Nanobody substitutions against a DUF2007 domain

The surface this nanobody covers combines a helix face, the strand beside it and the short loop that joins them. It belongs to a DUF2007 domain-containing protein from Flavobacteriales. Whether a substitution strengthens binding, weakens it or leaves it alone is decided here by computation, and the structures too are modelled rather than measured.

Target sequence: MGLMKVFSGSEILAQALQLRLNEVGVETVLKNNLQSARLGGFGNSDLAVEVFIEETEFAKANQIIEDFRLSI

Starting nanobody: QVQLQESGGGLVQAGESLRLSCAASGGTSSIKAMGWFRQAPGKEREFVASIFLSSGTKYAMDFVKGRFTISRDNSKNTLYLQMNSLKPEDTAVYYCAANNLGILTENERYYHYWGQGTQVTVSS

Predicted structure:
């Protein structure tokens, strides 16, 4: 069982992506991203959350992730 | 509505093991993810681990890896936490939690259903 990261950003944006993925039945892991927070500045919540999906869901999720990236 | 009931807590010596159970009942067909949180005296509740019911994919904190294992038995609507090599620092009330969003996360706000908790006490 493999997880792949598909997004890193604020909690608000991560939840927005999660809601879109949930609409097509794709389950997610929302993980605090200590490394991204360090790279974006200490305590910077804009990169605090990573979104992962199961690799087997990528075909179903791909277009939604691409559209989401372009809309932000 | 969805109800969660933990069991299996108790008093043990450091180095021993316990297995916690969480039985889900009510409208359980809507539940997509379940997990465990714990709250030590005087501390905020903290995430331990969670699992997708459909796939069994797990997410767990680093302090858990190697000692605690989350699992589920969908035929019994039951979540488990196997806790090995227990330390006094593991003393806490352990809570079962669930969501219908299909999210594994340490952020407790995404879990909509909660049990009342079971006490685990580890003496040295």
């Amino acid at each position: 069982m493999g997880l792949m990261k598909v997004f890193s950003g604020s909690e608000i944006l991560a939840q927005a992506l999660q809601l879109r993925l949930n609409e097509v039945g794709v389950e997610t892991v929302l993980k605090n991203n200590l490394q991204s927070a360090r790279l974006g500045g200490f305590g910077n919540s804009d990169l605090a959350v990573e979104v992962f999906i199961e690799e087997t869901e990528f075909a179903k999720a791909n277009q939604i992730i691409e559209d989401f990236r372009l809309s932000i | 509505q969805v109800q969660l009931q933990e069991s299996g807590g108790g008093l043990v010596q450091a180095g021993e093991s316990l297995r916690l159970s969480c039985a889900a009942s009510g409208g359980t067909s809507s539940i997509k993810a379940m997990g465990w949180f714990r709250q030590a005296p005087g501390k905020e509740r903290e995430f331990v681990a969670s699992i997708f019911l459909s796939s069994g994919t797990k997410y767990a904190m680093d302090f858990v890896k190697g000692r605690f294992t989350i699992s589920r038995d969908n035929s019994k609507n039951t979540l488990y936490l196997q806790m090995n090599s227990l330390k006094p620092e593991d003393t806490a009330v352990y809570y079962c939690a669930a969501n219908n969003l299909g999210i594994l996360t340490e952020n407790e706000r995404y879990y909509h259903y909660w049990g009342q908790g079971t006490q685990v006490t580890v003496s040295s």

Residues are numbered sequentially along each chain, not by an antibody scheme. On the target, the helix presents E11, Q15, Q18 and N22, the loop holds G25 to E27, and the strand runs from T28 to N32, with E54 on another strand. The binder meets them with CDR2 and CDR3. Each variant is compared with the parent sequence, the best design up to that point.

What does G56F+G102H+L104H do? In the binder, G56 of CDR2 has no steady contact, while CDR3's G102 and L104 pair their backbones with target T28. L104 also pairs with target L30 and lies against V29. The variant is strongly disfavored by the calculation, and no reliable bound arrangement emerges. Bulky rings may disturb the backbone pairing, but the substitutions cannot be judged separately.

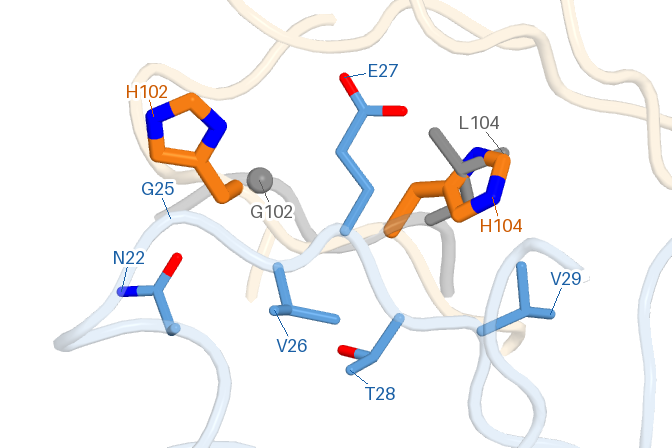
G102H and L104H near target N22 and G25 to V29, with old side chains gray, new ones orange and target residues blue. Throughout, dashed lines are the polar contacts of just the one model drawn; the text goes by what most predictions agree on, which may be fewer bonds.

How does Y59V+T105I+N107H fare? Binder Y59 rests on target V29 and K31, T105 touches target L30 and hydrogen bonds to its backbone, and N107 hydrogen bonds to target E11. The combination is predicted to be severely damaging. The model cannot settle on a placement, perhaps because an aromatic ring and a hydroxyl are lost while the partner of E11 changes shape.

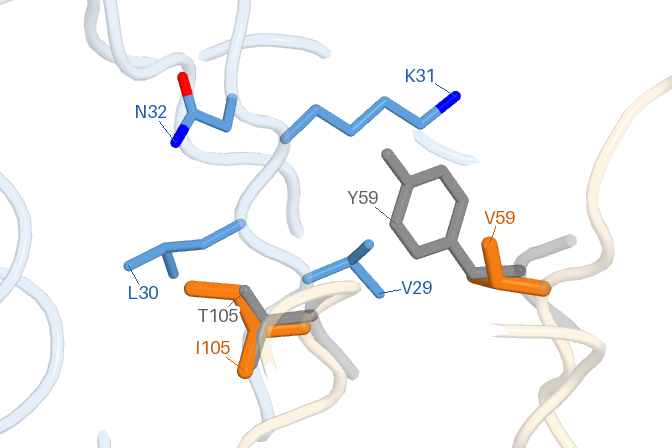
Y59V and T105I beside target V29, L30, K31 and N32.

What about L101N alone? This CDR3 leucine meets target Q18 through a backbone hydrogen bond. The variant underperforms in silico by a wide margin. Asparagine keeps that bond, and the only loss is binder F52's contact with target E54, so the contacts do little to explain the size of the drop.

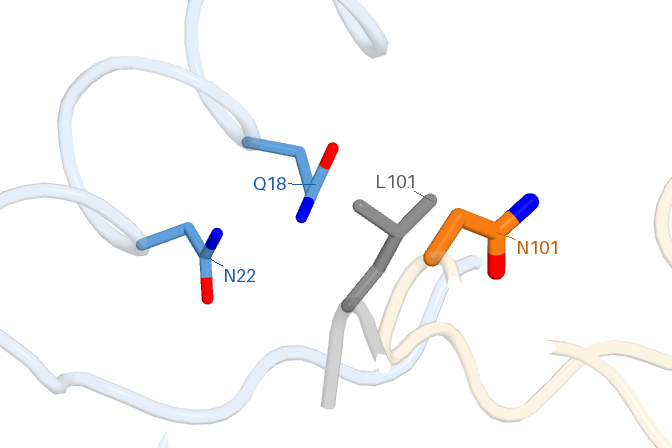
L101N with target Q18 and N22.

Does S54A make a difference? The binder's S54, in CDR2, hydrogen bonds to target E27. The substitution is expected to reduce affinity. Alanine has no steady contact, F52 leaves target V29 and E54, and S55 loses its bond to E54, although T57 now leans on that residue. The serine hydroxyl, a natural partner for a carboxylate, probably helps position the whole loop.

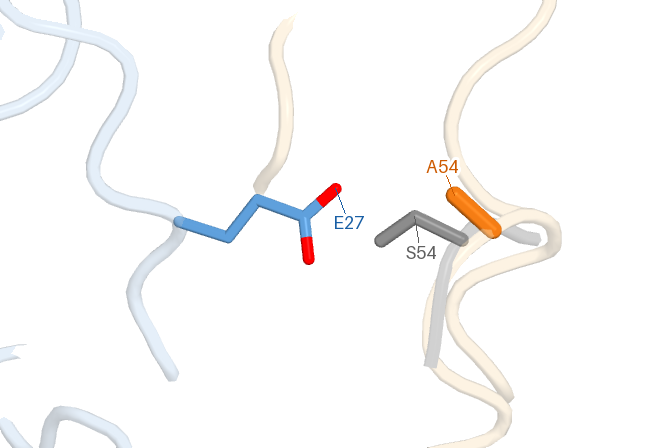
S54A with target E27.

What follows from S55L+Y59F+L101V? Binder S55 hydrogen bonds to target E54, Y59 covers target V29 and K31, and L101 has its backbone bond to target Q18. The calculation disfavors this variant. L55 touches E54 without bonding, F59 retains only V29, and V101 keeps the backbone bond. Binder K32 gains a bond to target N22, while F52 loses target E54. Putting a hydrocarbon beside a carboxylate is a plausible cost, though nothing isolates it.

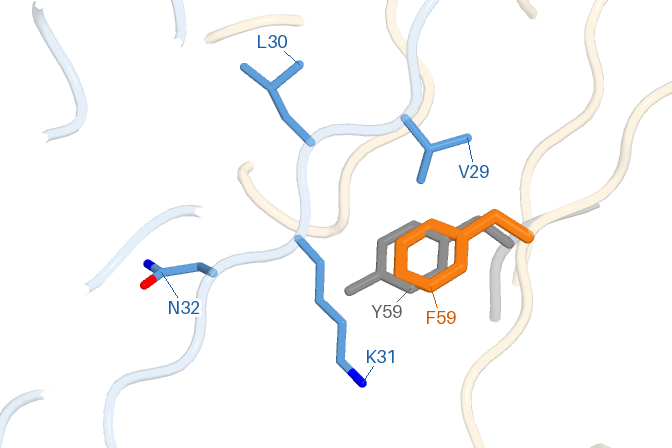
Y59F beside target V29, L30, K31 and N32.

And Y110Q? This CDR3 tyrosine hydrogen bonds to target E11 and lies against Q15 on the helix. Replacing it is predicted to be damaging. Glutamine only grazes Q15, and CDR2 rearranges: F52 loses target V29 and E54, and S55 switches from E54 to E27. A flexible amide seems a poor stand-in for a broad ring that covers the helix.

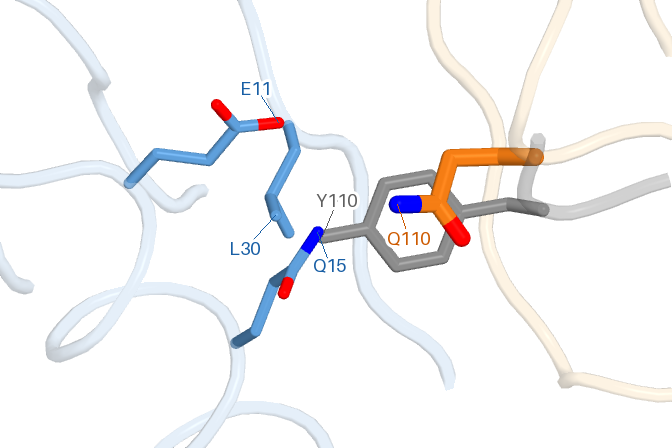
Y110Q with target E11, Q15 and L30.

What happens with N100T? Binder N100, in CDR3, makes no steady contact with the target. The variant outperforms its parent in silico, and T100 is carried forward. Threonine makes no steady contact either, so the interface offers no explanation. Its branched side chain might help shape the loop.

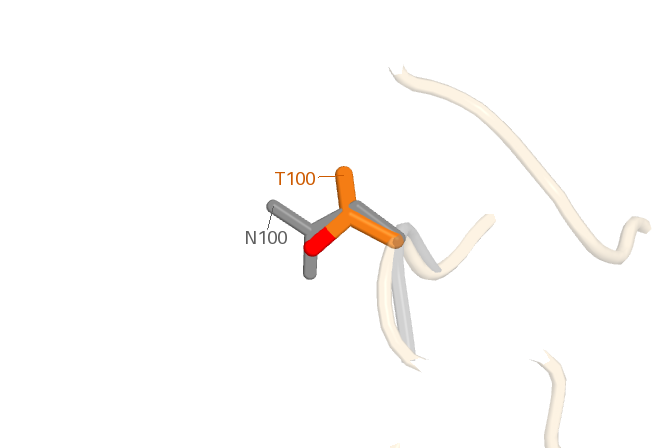
N100T, with no target residue close enough to be drawn.

How does L101Q fare on this parent sequence? Here binder L101 only brushes target Q18 and N22. The substitution is expected to enhance affinity, and it joins the parent sequence. Glutamine touches the same residues just as lightly. An amide may suit these polar neighbors, but since asparagine did badly on the earlier background, length or context probably matters too.

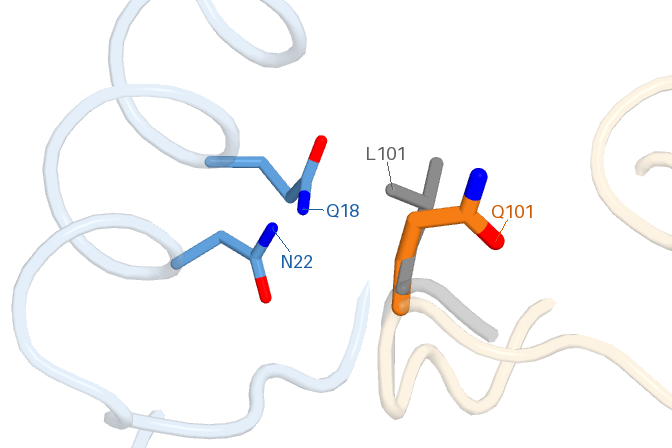
L101Q with target Q18 and N22.

What should we expect of F52L+Y59F+T105V? Binder F52 spreads over target E27, T28, V29 and E54, Y59 sits on V29 and K31, and T105 touches L30 and bonds to its backbone. This set is heavily disfavored by the calculation, which finds no dependable complex. Losing the ring at 52 or the hydroxyl at 105 could be responsible. T105I also belonged to a set that fared badly, but neither threonine substitution is tested alone.

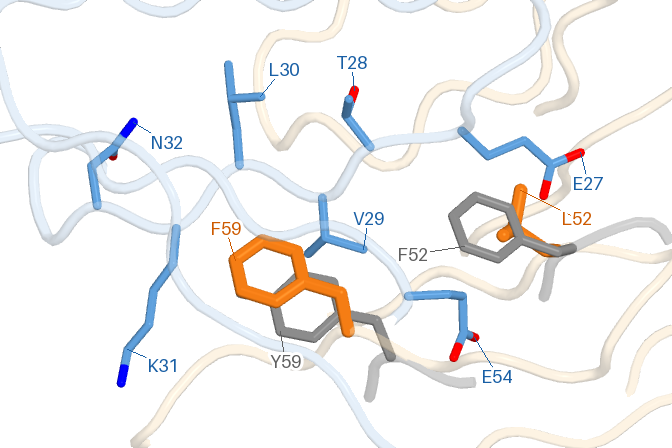
Y59F and F52L with target E27 to N32 and E54.

Where does T57H+E106Q+Y110Q lead? Binder T57 touches target L3 and hydrogen bonds to E54. E106 lies along target K31 and N32, bonding to the latter's backbone, and Y110 now rests on target Q15 and L30. A large reduction in affinity is expected. H57 keeps only L3, Q106 keeps only the backbone bond, and Q110 skims Q15 and Q18. Among other losses, binder R109 gives up its salt bridge to target E11. Weakened contacts at both ends of the site probably add up, and Y110Q was already unfavorable alone.

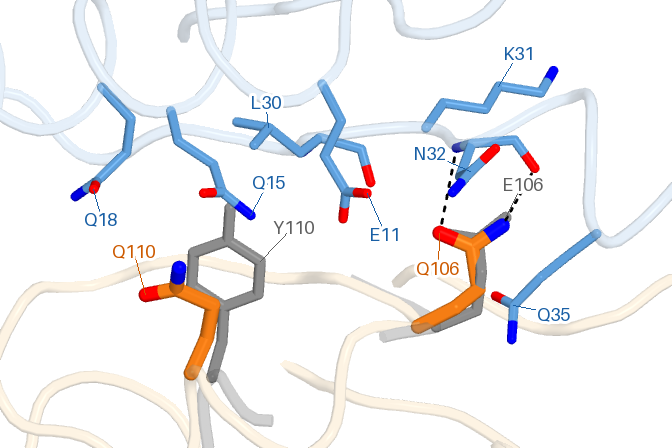
E106Q and Y110Q with target E11, Q15, Q18, L30, K31 and N32.

What of F52W+Q101L+E106D? Binder F52 covers target E27 to V29 and E54, Q101 lightly meets Q18 and N22, and E106 contacts K31 and N32. The variant falls far below its parent in silico and yields no trustworthy binding geometry. It undoes the favored glutamine, while tryptophan may be too large and aspartate too short. Their shares of the loss are unknown.

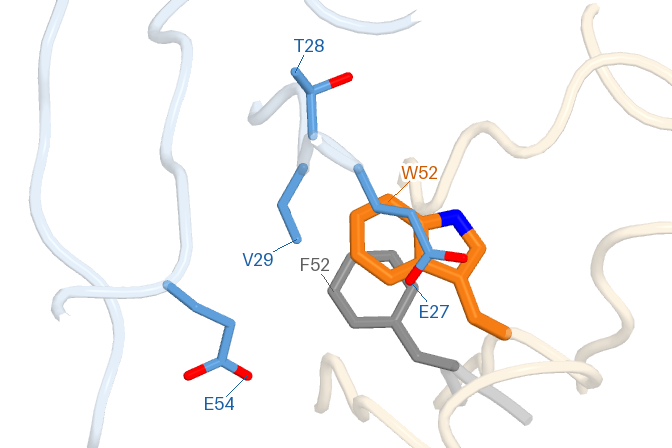
F52W with target E27, T28, V29 and E54.

How much does G102A matter? The binder's glycine contributes only its backbone pairing with target T28. Adding a methyl group is predicted to be very damaging. Alanine keeps the pairing, gains a backbone bond to target N22 and touches E27, but F52 loses target V29 and E54, and S55 moves from E54 to E27. Perhaps the methyl shifts the binder while offering too little surface in return.

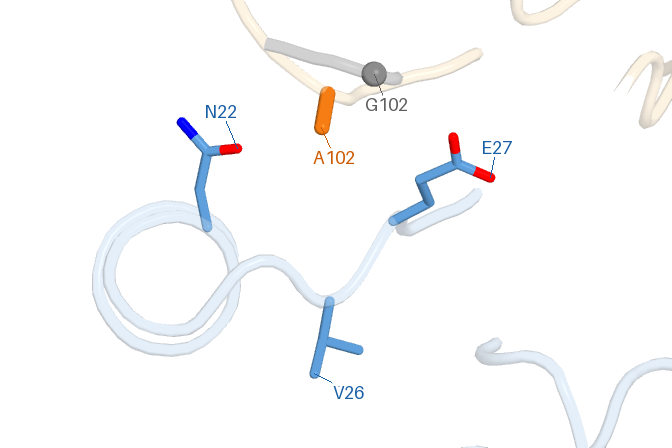
G102A with target N22, V26 and E27.

What does S54P bring? Binder S54 still offers its hydrogen bond to target E27. The calculation strongly disfavors proline and cannot place the binder with confidence. Like alanine, proline lacks the hydroxyl. It also removes a backbone NH and restricts the loop's shape, which may explain the greater harm.

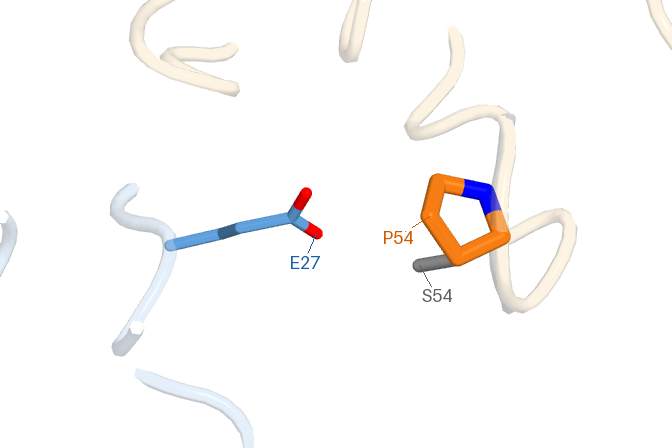
S54P laid onto the earlier design's pose, with target E27.

How does Y59F+G102L+I103V turn out? Binder Y59 lies on target V29 and K31, G102 pairs with T28, and I103 sits against Q18 and L30. The combination is predicted to be advantageous, and all of it enters the parent sequence. F59 and V103 keep their predecessors' contacts. L102 retains the pairing, adds a backbone bond to target N22 and nestles against N22, G25 and E27. Binder Q101, S55 and E106 gain bonds to target Q18, E27 and N32 respectively, while F52 retains only E27. Leucine may fill the corner between helix and strand as alanine could not, though no substitution here can take sole credit.

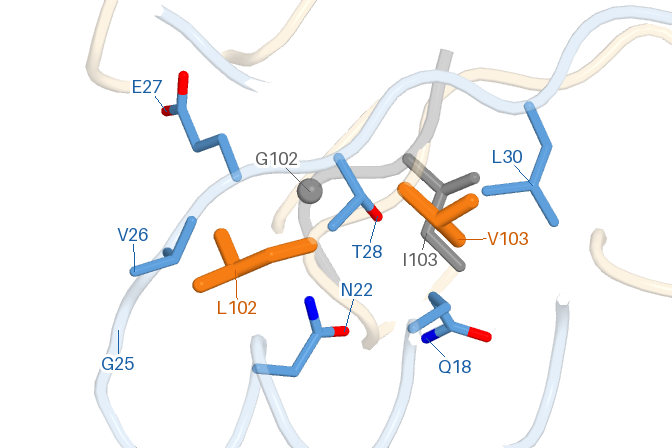
G102L and I103V with target Q18, N22, G25 to T28 and L30.

What does L102M change? Binder L102 contacts target N22, G25 and E27, with backbone bonds to N22 and T28. Methionine is predicted to be tolerated, with about the same result, so the parent sequence keeps leucine. M102 reproduces those contacts, and F52 regains target T28. A flexible nonpolar chain of similar size apparently serves equally well.

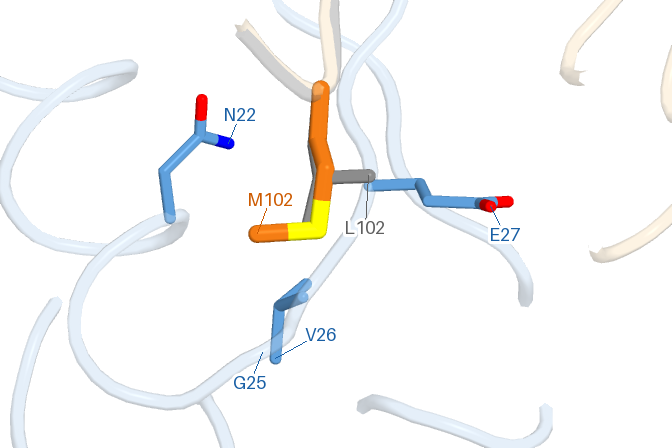
L102M with target N22, G25, V26 and E27.

And L102H? The binder's leucine again starts against target N22, G25 and E27, paired with T28. Histidine underperforms in silico. It keeps backbone bonds to N22 and T28, and S54 regains its bond to E27, but the side chain no longer lies against N22 or G25. A flat, polar ring probably fits this corner less well than leucine or methionine.

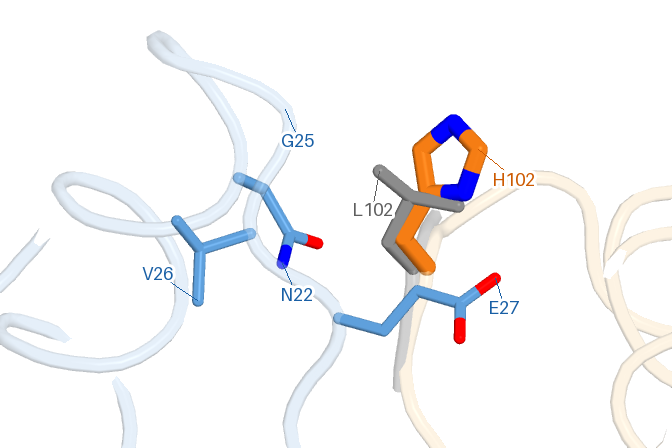
L102H with target N22, G25, V26 and E27.

The best design overall carries Y59F+N100T+L101Q+G102L+I103V. It far outperforms the starting nanobody in silico, and its interface is predicted with confidence.

Final sequence: QVQLQESGGGLVQAGESLRLSCAASGGTSSIKAMGWFRQAPGKEREFVASIFLSSGTKFAMDFVKGRFTISRDNSKNTLYLQMNSLKPEDTAVYYCAANTQLVLTENERYYHYWGQGTQVTVSS

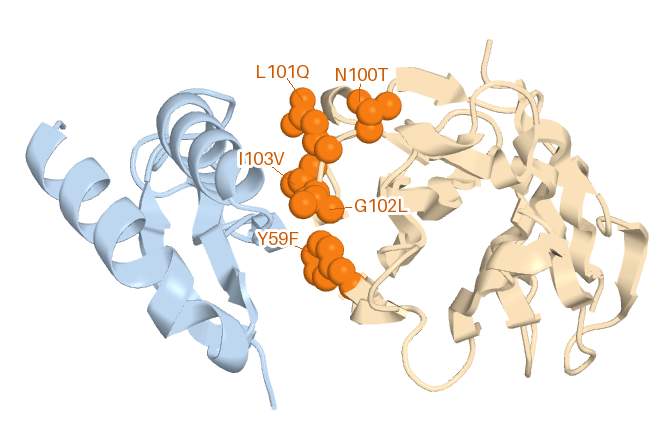
The final complex, with the target pale blue, the binder pale orange and side chains that differ from the start as orange spheres.

What, then, does this target want? The predictions favor a CDR3 that pairs with its exposed strand, using the backbones of binder 102 and 104 against target T28 and L30. At 102 they favor leucine or methionine, reaching target N22, G25 and E27. Nonpolar V103, L104 and F59 cover the strand around target V29 to K31, although the results do not show that F59 or V103 is itself an improvement.

Along the helix, the favored design has glutamine at binder 101 for target Q18, N107 for E11, and a tyrosine ring at 110 over Q15 and L30. Threonine is favored at 100 despite making no steady contact. Binder E106 meets target N32, and in CDR2 F52 touches target E27 while the small hydroxyl side chains of S55 and T57 bond to E27 and E54. Serine is also preferred at binder 54, although its bond to E27 comes and goes.

The predictions argue against alanine or proline at binder 54, asparagine at 101, alanine or histidine at 102, and glutamine at 110, each on the background where it was tried. Substitutions at 52, 55, 57 and 104 to 107 appear only in disfavored combinations, so they call for caution without being individually ruled out.